# A helical minibinder on the loops of a DUF1289 protein

The binder covered a surface of the DUF1289 domain-containing protein that was made mostly of loops, with lysine and arginine side chains set among hydrophobic ones.

Target sequence: MPKLPSPCIDVCKYKRAGHCIACSMTKPQKKAFKSLKKEDQRHGFVQLVMAQQAQMGKFRAWPAVYEKKCRKKGVAVPHLPEG

The 94-residue starting minibinder: SSIKKLWKKVMKDPKNALELYDFLKKKYGPPKYAKEVEKDLKAAIAAYEKAKSSDEKKKIILNALEALLDLMIFVGVSQKEVFDLADEAYDEYG

In silico complex, binder last:
């Protein structure tokens, strides 16, 4: 049963008001992702993080690295909820 | 390594950021957004020369270093090396 991987790409420098410069998550958000028990929760959490990246910033490399993580697990990257 | 040596030069003077940028382009091939990074680095160098305070200069250097870390991740520099370089930057300027 493949699971969505964490949005974390192992840079983990929380220098944007407590948000990671690469993935945008805070330390509590990184921990919270690990505790999710349902796939629909992981899916919604990743979508939230992707929306958060628009406000807090991310590495330009993040989409490519995360897509690779998803491909290795045999899961699709969640669609960004945007208009 | 050449990346670590060049990284230390950028930390001392952001004019050296273009040398590291050129090295990464040559060694790993130019990424899709290479010109955007080059533009950002040139803007940082110009801003650094005009900066009036030590705090402003530190912020400009950090922004340039972050752009280079992003580029390194994109072109496939190892996660461990990028993590260690990031630690050096934030120990110095964070």
């Amino acid at each position: 049963m493949p699971k969505l991987p964490s949005p974390c790409i192992d840079v983990c420098k929380y220098k944007r008001a407590g948000h990671c410069i690469a993935c945008s998550m805070t330390k509590p958000q990184k921990k919270a992702f690990k505790s999710l028990k349902k796939e629909d929760q992981r899916h919604g959490f990743v979508q939230l993080v992707m929306a958060q990246q628009a406000q807090m910033g991310k590495f330009r490399a993040w989409p490519a690295v995360y897509e690779k993580k998803c491909r290795k697990k045999g899961v699709a990257v969640p669609h960004l909820p945007e208009g | 390594s050449s990346i670590k040596k060049l990284w230390k030069k950028v930390m001392k003077d952001p004019k050296n950021a273009l040398e590291l940028y050129d090295f990464l382009k040559k060694k790993y091939g130019p990424p899709k957004y290479a010109k955007e990074v080059e533009k950002d680095l040139k803007a940082a160098i110009a801003a650094y020369e005009k900066a009036k305070s030590s705090d402003e200069k530190k912020k400009i250097i950090l922004n340039a270093l972050e752009a280079l870390l992003d580029l390194m991740i994109f072109v496939g520099v190892s996660q461990k090396e990028v993590f260690d370089l990031a630690d050096e930057a934030y120990d110095e300027y964070g």

One stretch of the target supplied I9, D10, V11, K13, K15, R16, I21 and A22. A second supplied K58, F59, R60 and the helical residue A61. All structures and binding changes described here are a computational model's predictions, not observations. Each variant carried one substitution and was compared with the baseline, the best design up to that point.

## Helix 4 and the middle of the site

The first variant was D70T. In binder helix 4, D70 lay against target F59 and R60 and hydrogen-bonded to the backbone of R60 and A61. The substitution was computed to be unfavorable. No reliable bound arrangement emerged, but a threonine hydroxyl was probably a poor stand-in for a carboxylate, whose two oxygens can engage neighboring backbone NH groups.

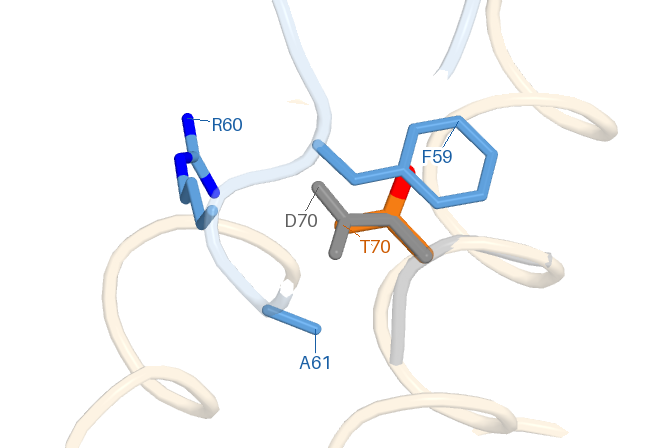
D70T overlaid on the baseline pose near target F59, R60 and A61, with the old side chain gray, the new one orange and target residues blue. In every panel, a dashed line is a polar contact in that particular model; some don't hold up in repeat predictions, and the text doesn't count them.

E66N replaced a helix 4 glutamate that formed a salt bridge with target R16. The computed effect was unfavorable. The model could not place this binder with confidence; the shorter, neutral asparagine presumably gave up attraction to a basic surface.

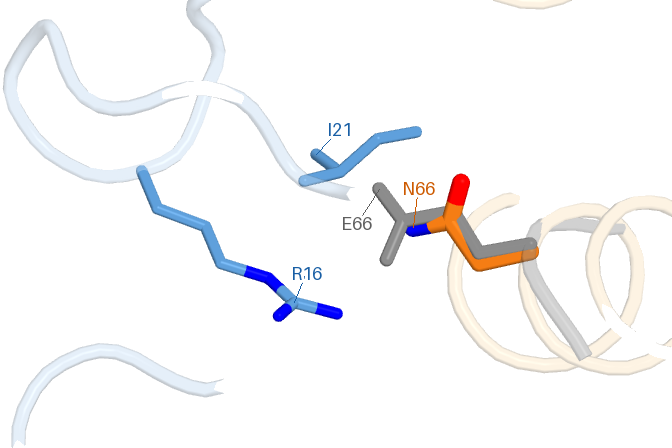
E66N overlaid on the baseline pose, beside target R16 and I21.

D70L put leucine in place of the aspartate that bonded to the target backbone at R60 and A61. It was computed to be strongly unfavorable, and the pose was uncertain. Unlike threonine, leucine has no side-chain hydrogen-bonding group, which may explain the larger penalty.

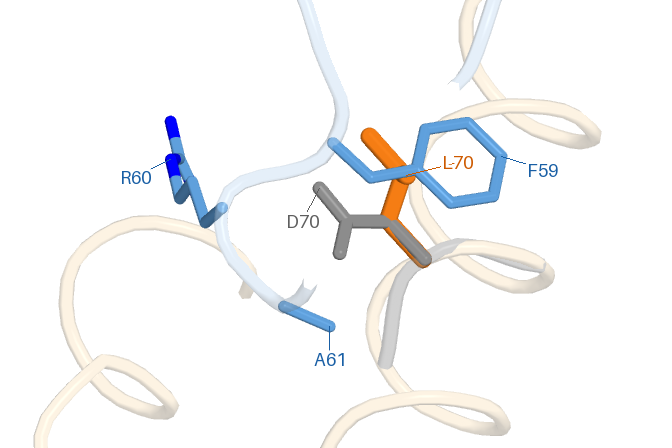
D70L superimposed on the baseline pose, with target F59, R60 and A61.

L69H altered a helix 4 leucine that had no consistent contact with the target. The prediction was unfavorable. With no dependable complex to inspect, the contacts left this result unexplained.

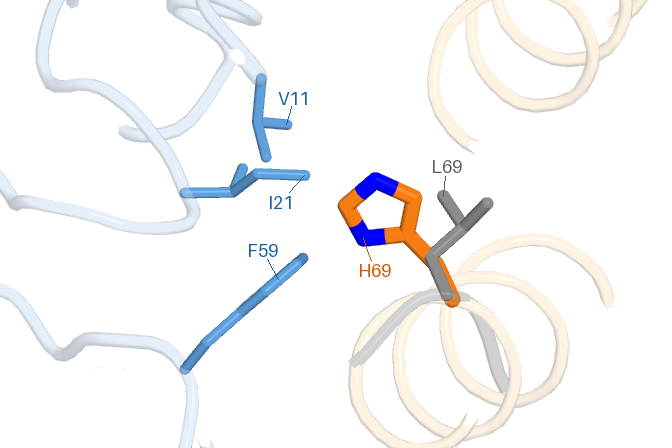
L69H superimposed on the baseline pose, near target V11, I21 and F59.

E66W exchanged the binder's salt-bridge partner for target R16 for a large aromatic ring. This was computed to be unfavorable, and no convincing pose was found. Since both a small amide and a bulky ring fell short, the missing charge was a plausible common cause.

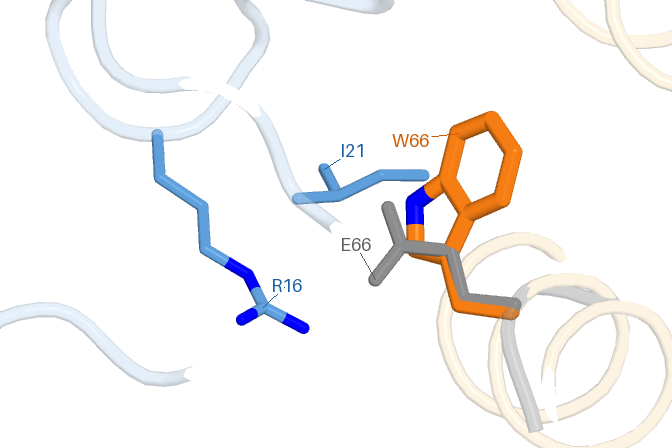
E66W overlaid on the baseline pose, next to target R16 and I21.

F74G removed a helix 4 phenyl ring that rested on target A61. The change was computed to be strongly favorable, and G74 entered the baseline. Glycine only grazed A61, but contacts appeared elsewhere: binder Y33 with target A61, binder D70 with target K58, and binder F83 with target V11. The ring may have propped the proteins apart, so that removing it outweighed glycine's usual cost to a helix.

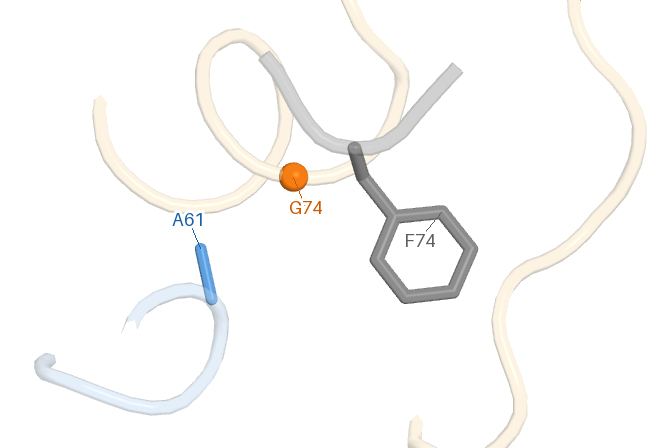
F74G beside target A61.

A67T enlarged a helix 4 alanine that lightly brushed target K58. It was favorable in the computation and was carried forward with G74. Threonine touched K58 just as lightly, while binder Y33 and E36 lost packing against target A61 and R60, respectively. These contacts did not account for the gain.

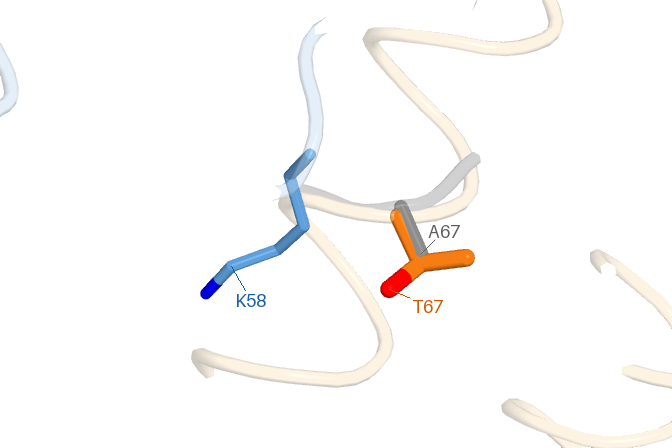
A67T beside target K58.

## Packing along helices 4 and 5

In binder helix 5, Y90R replaced a tyrosine lying against target K15 and I21. The computed outcome was strongly unfavorable. Arginine still touched K15, but brought a positive charge close to it and no longer reached I21. Repulsion and lost hydrophobic contact probably both contributed.

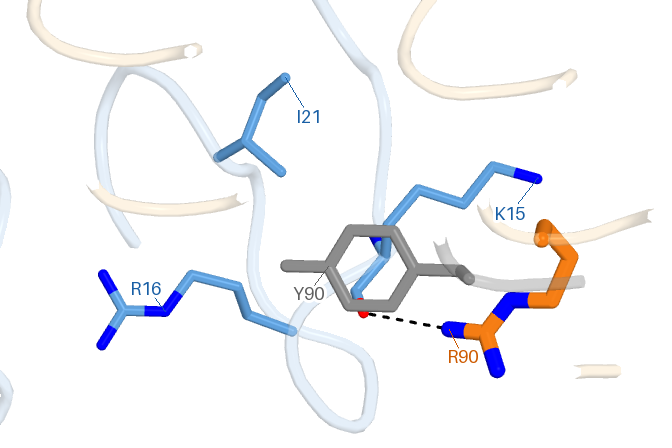
Y90R with target K15, R16 and I21.

I73L moved the branch point of a helix 4 side chain nestled against target A22 and A61. It was computed to be unfavorable. Leucine met target F59 instead, and binder E66 lost its contacts with target R16 and K58, including a salt bridge it had by then formed with K58. Despite some new packing elsewhere, even an isomer seemed to disturb the fit.

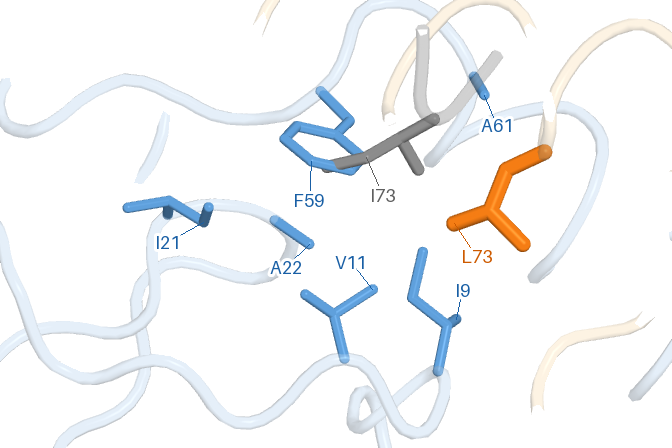
I73L among target V11, A22, F59 and A61.

F83K placed lysine where a helix 5 phenylalanine leaned on target K13. The model judged it unfavorable. Lysine lay against target V11 instead, and binder E66 lost its salt bridge to target K58. A positive charge near K13 may have shifted the binder.

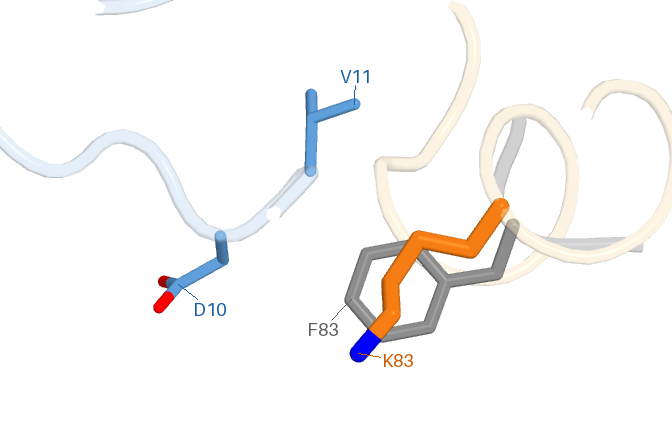
F83K near target D10 and V11, with the baseline binder overlaid on the new pose.

I73Y introduced a phenol ring at the binder position that touched target A22 and A61. This was computed to be strongly unfavorable. Tyrosine reached target I9, V11, F59, A61 and V65 and hydrogen-bonded to the I9 backbone. However, binder N63 lost its hydrogen bond to target K58, and binder E66 traded packing for a salt bridge with target R16. The ring apparently made its extra contacts at the expense of the surrounding fit.

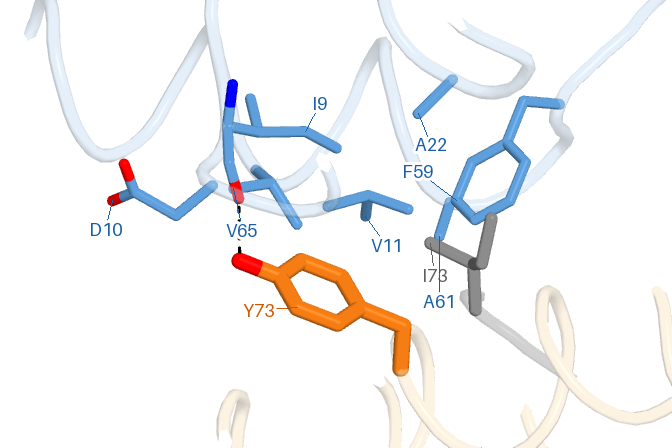
I73Y among target I9, V11, F59, A61 and V65.

## Around the target's basic side chains

E66Q neutralized the binder glutamate that lay along target R16 and K58 and paired with the charge of K58. The computed effect was strongly unfavorable. Glutamine touched target R16 and I21 and hydrogen-bonded to the I21 backbone, while K58 exchanged its bond with binder N63 for bonds with D40 and T67. Because glutamine nearly matches glutamate in size, this strengthened the case that charge mattered here.

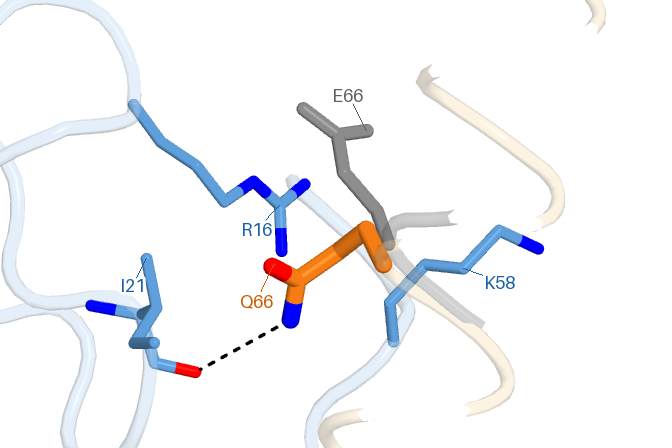
E66Q with target R16, I21 and K58.

In binder helix 3, D40W replaced an aspartate salt-bridged to target R60. It was computed to be strongly unfavorable. Tryptophan found no lasting partner on the target, so the ion pair seemed to have been lost without compensation.

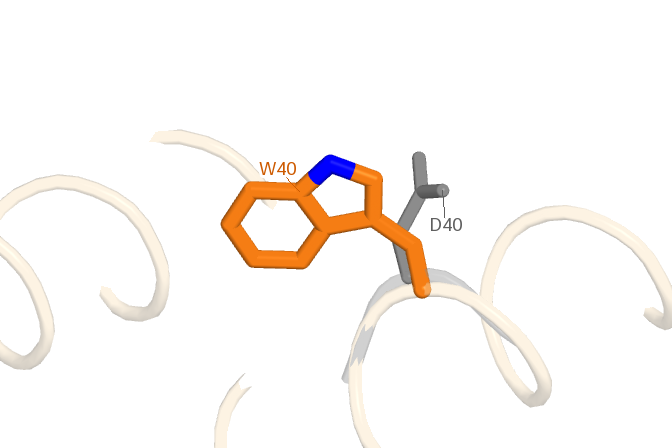
D40W with the baseline binder overlaid on the new pose and no target residue near enough to draw.

D87N converted the helix 5 aspartate paired with target K13 into its amide. The prediction was strongly unfavorable. Asparagine still hydrogen-bonded to K13, but contacts shifted elsewhere, and binder E66 and D70 both lost packing against target K58. A neutral hydrogen bond apparently could not replace the salt bridge.

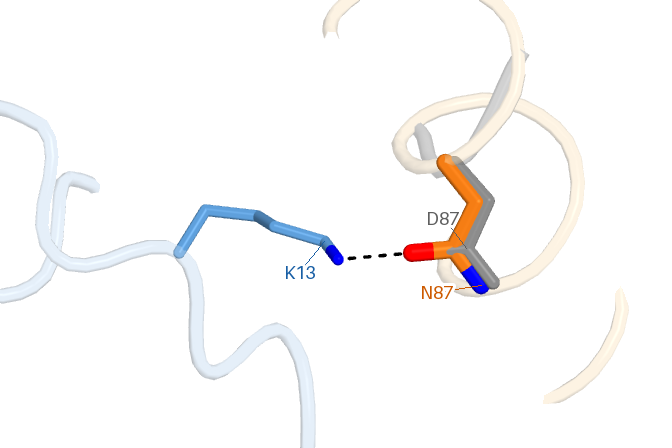
D87N beside target K13, with the baseline binder overlaid on the new pose.

## From target V11 across to K58

I73D put a carboxylate where the binder's isoleucine met target A22 and A61. It was computed to be strongly unfavorable, with no trustworthy pose. Burying a charge among nonpolar groups was probably costly, even on so basic a target.

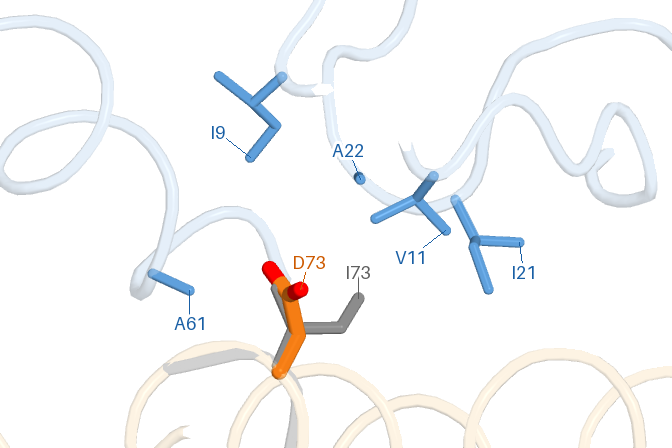
I73D overlaid on the baseline pose, among target I9, V11, I21, A22 and A61.

F83Q swapped the binder ring resting on target K13 for a neutral amide. The substitution was computed to be favorable and joined the baseline. Glutamine kept contact with K13, lay against target V11 and hydrogen-bonded to its backbone. It likely benefited from an available backbone group without bringing the positive charge that lysine had.

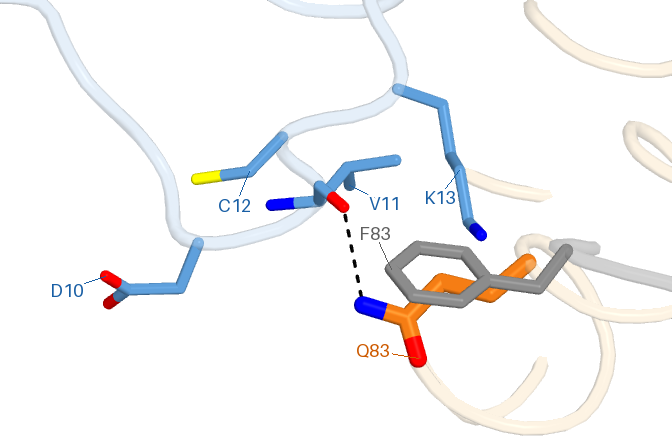
F83Q with target D10, V11, C12 and K13.

N63E placed an acid where a helix 4 asparagine hydrogen-bonded to target K58. The computed effect was about neutral, so N63 stayed. Glutamate scarcely reached K58, and binder I73 lost a contact with target V11. General electrostatic attraction may have offset the lost hydrogen bond.

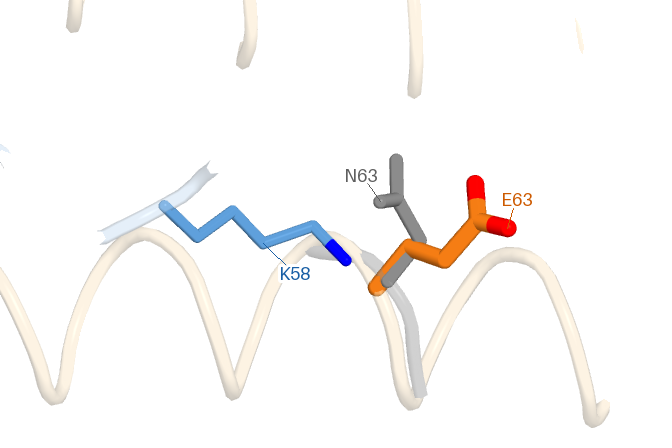
N63E beside target K58.

## The interface as a whole

The best design combined A67T, F74G and F83Q. It was computed to be far more favorable than the start, with a confidently predicted interface.

Its sequence: SSIKKLWKKVMKDPKNALELYDFLKKKYGPPKYAKEVEKDLKAAIAAYEKAKSSDEKKKIILNALETLLDLMIGVGVSQKEVQDLADEAYDEYG

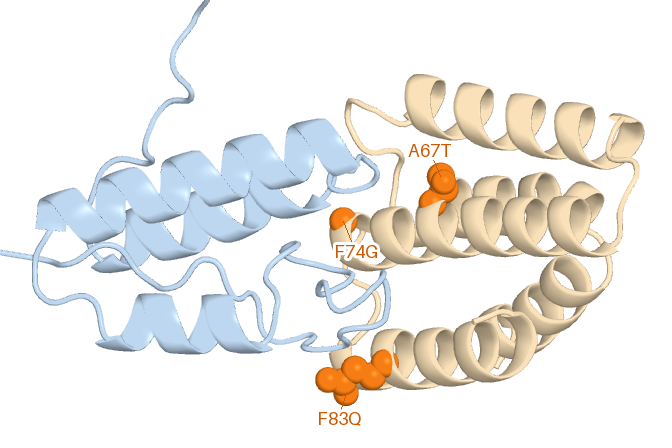
The final complex, with the target pale blue, the binder pale orange and the substitutions A67T, F74G and F83Q as orange spheres.

The predictions favored acidic binder residues with definite partners: D40 for target R60, E66 for target K58 and R16, D87 for target K13 and K15, and D70 for the target backbone at R60 and A61. For packing, they preferred binder I73 against target V11, A22 and A61, and binder Y90 against target K15 and I21. They also favored glycine over phenylalanine at binder position 74 and a neutral hydrogen-bonding glutamine at 83. Binder T67 and L69 were preferred for less evident reasons.

The changes to avoid, according to the model, were removing any of those four acids, placing positive charge beside target K13 or K15, and giving binder position 73 a different branching, more bulk or a negative charge.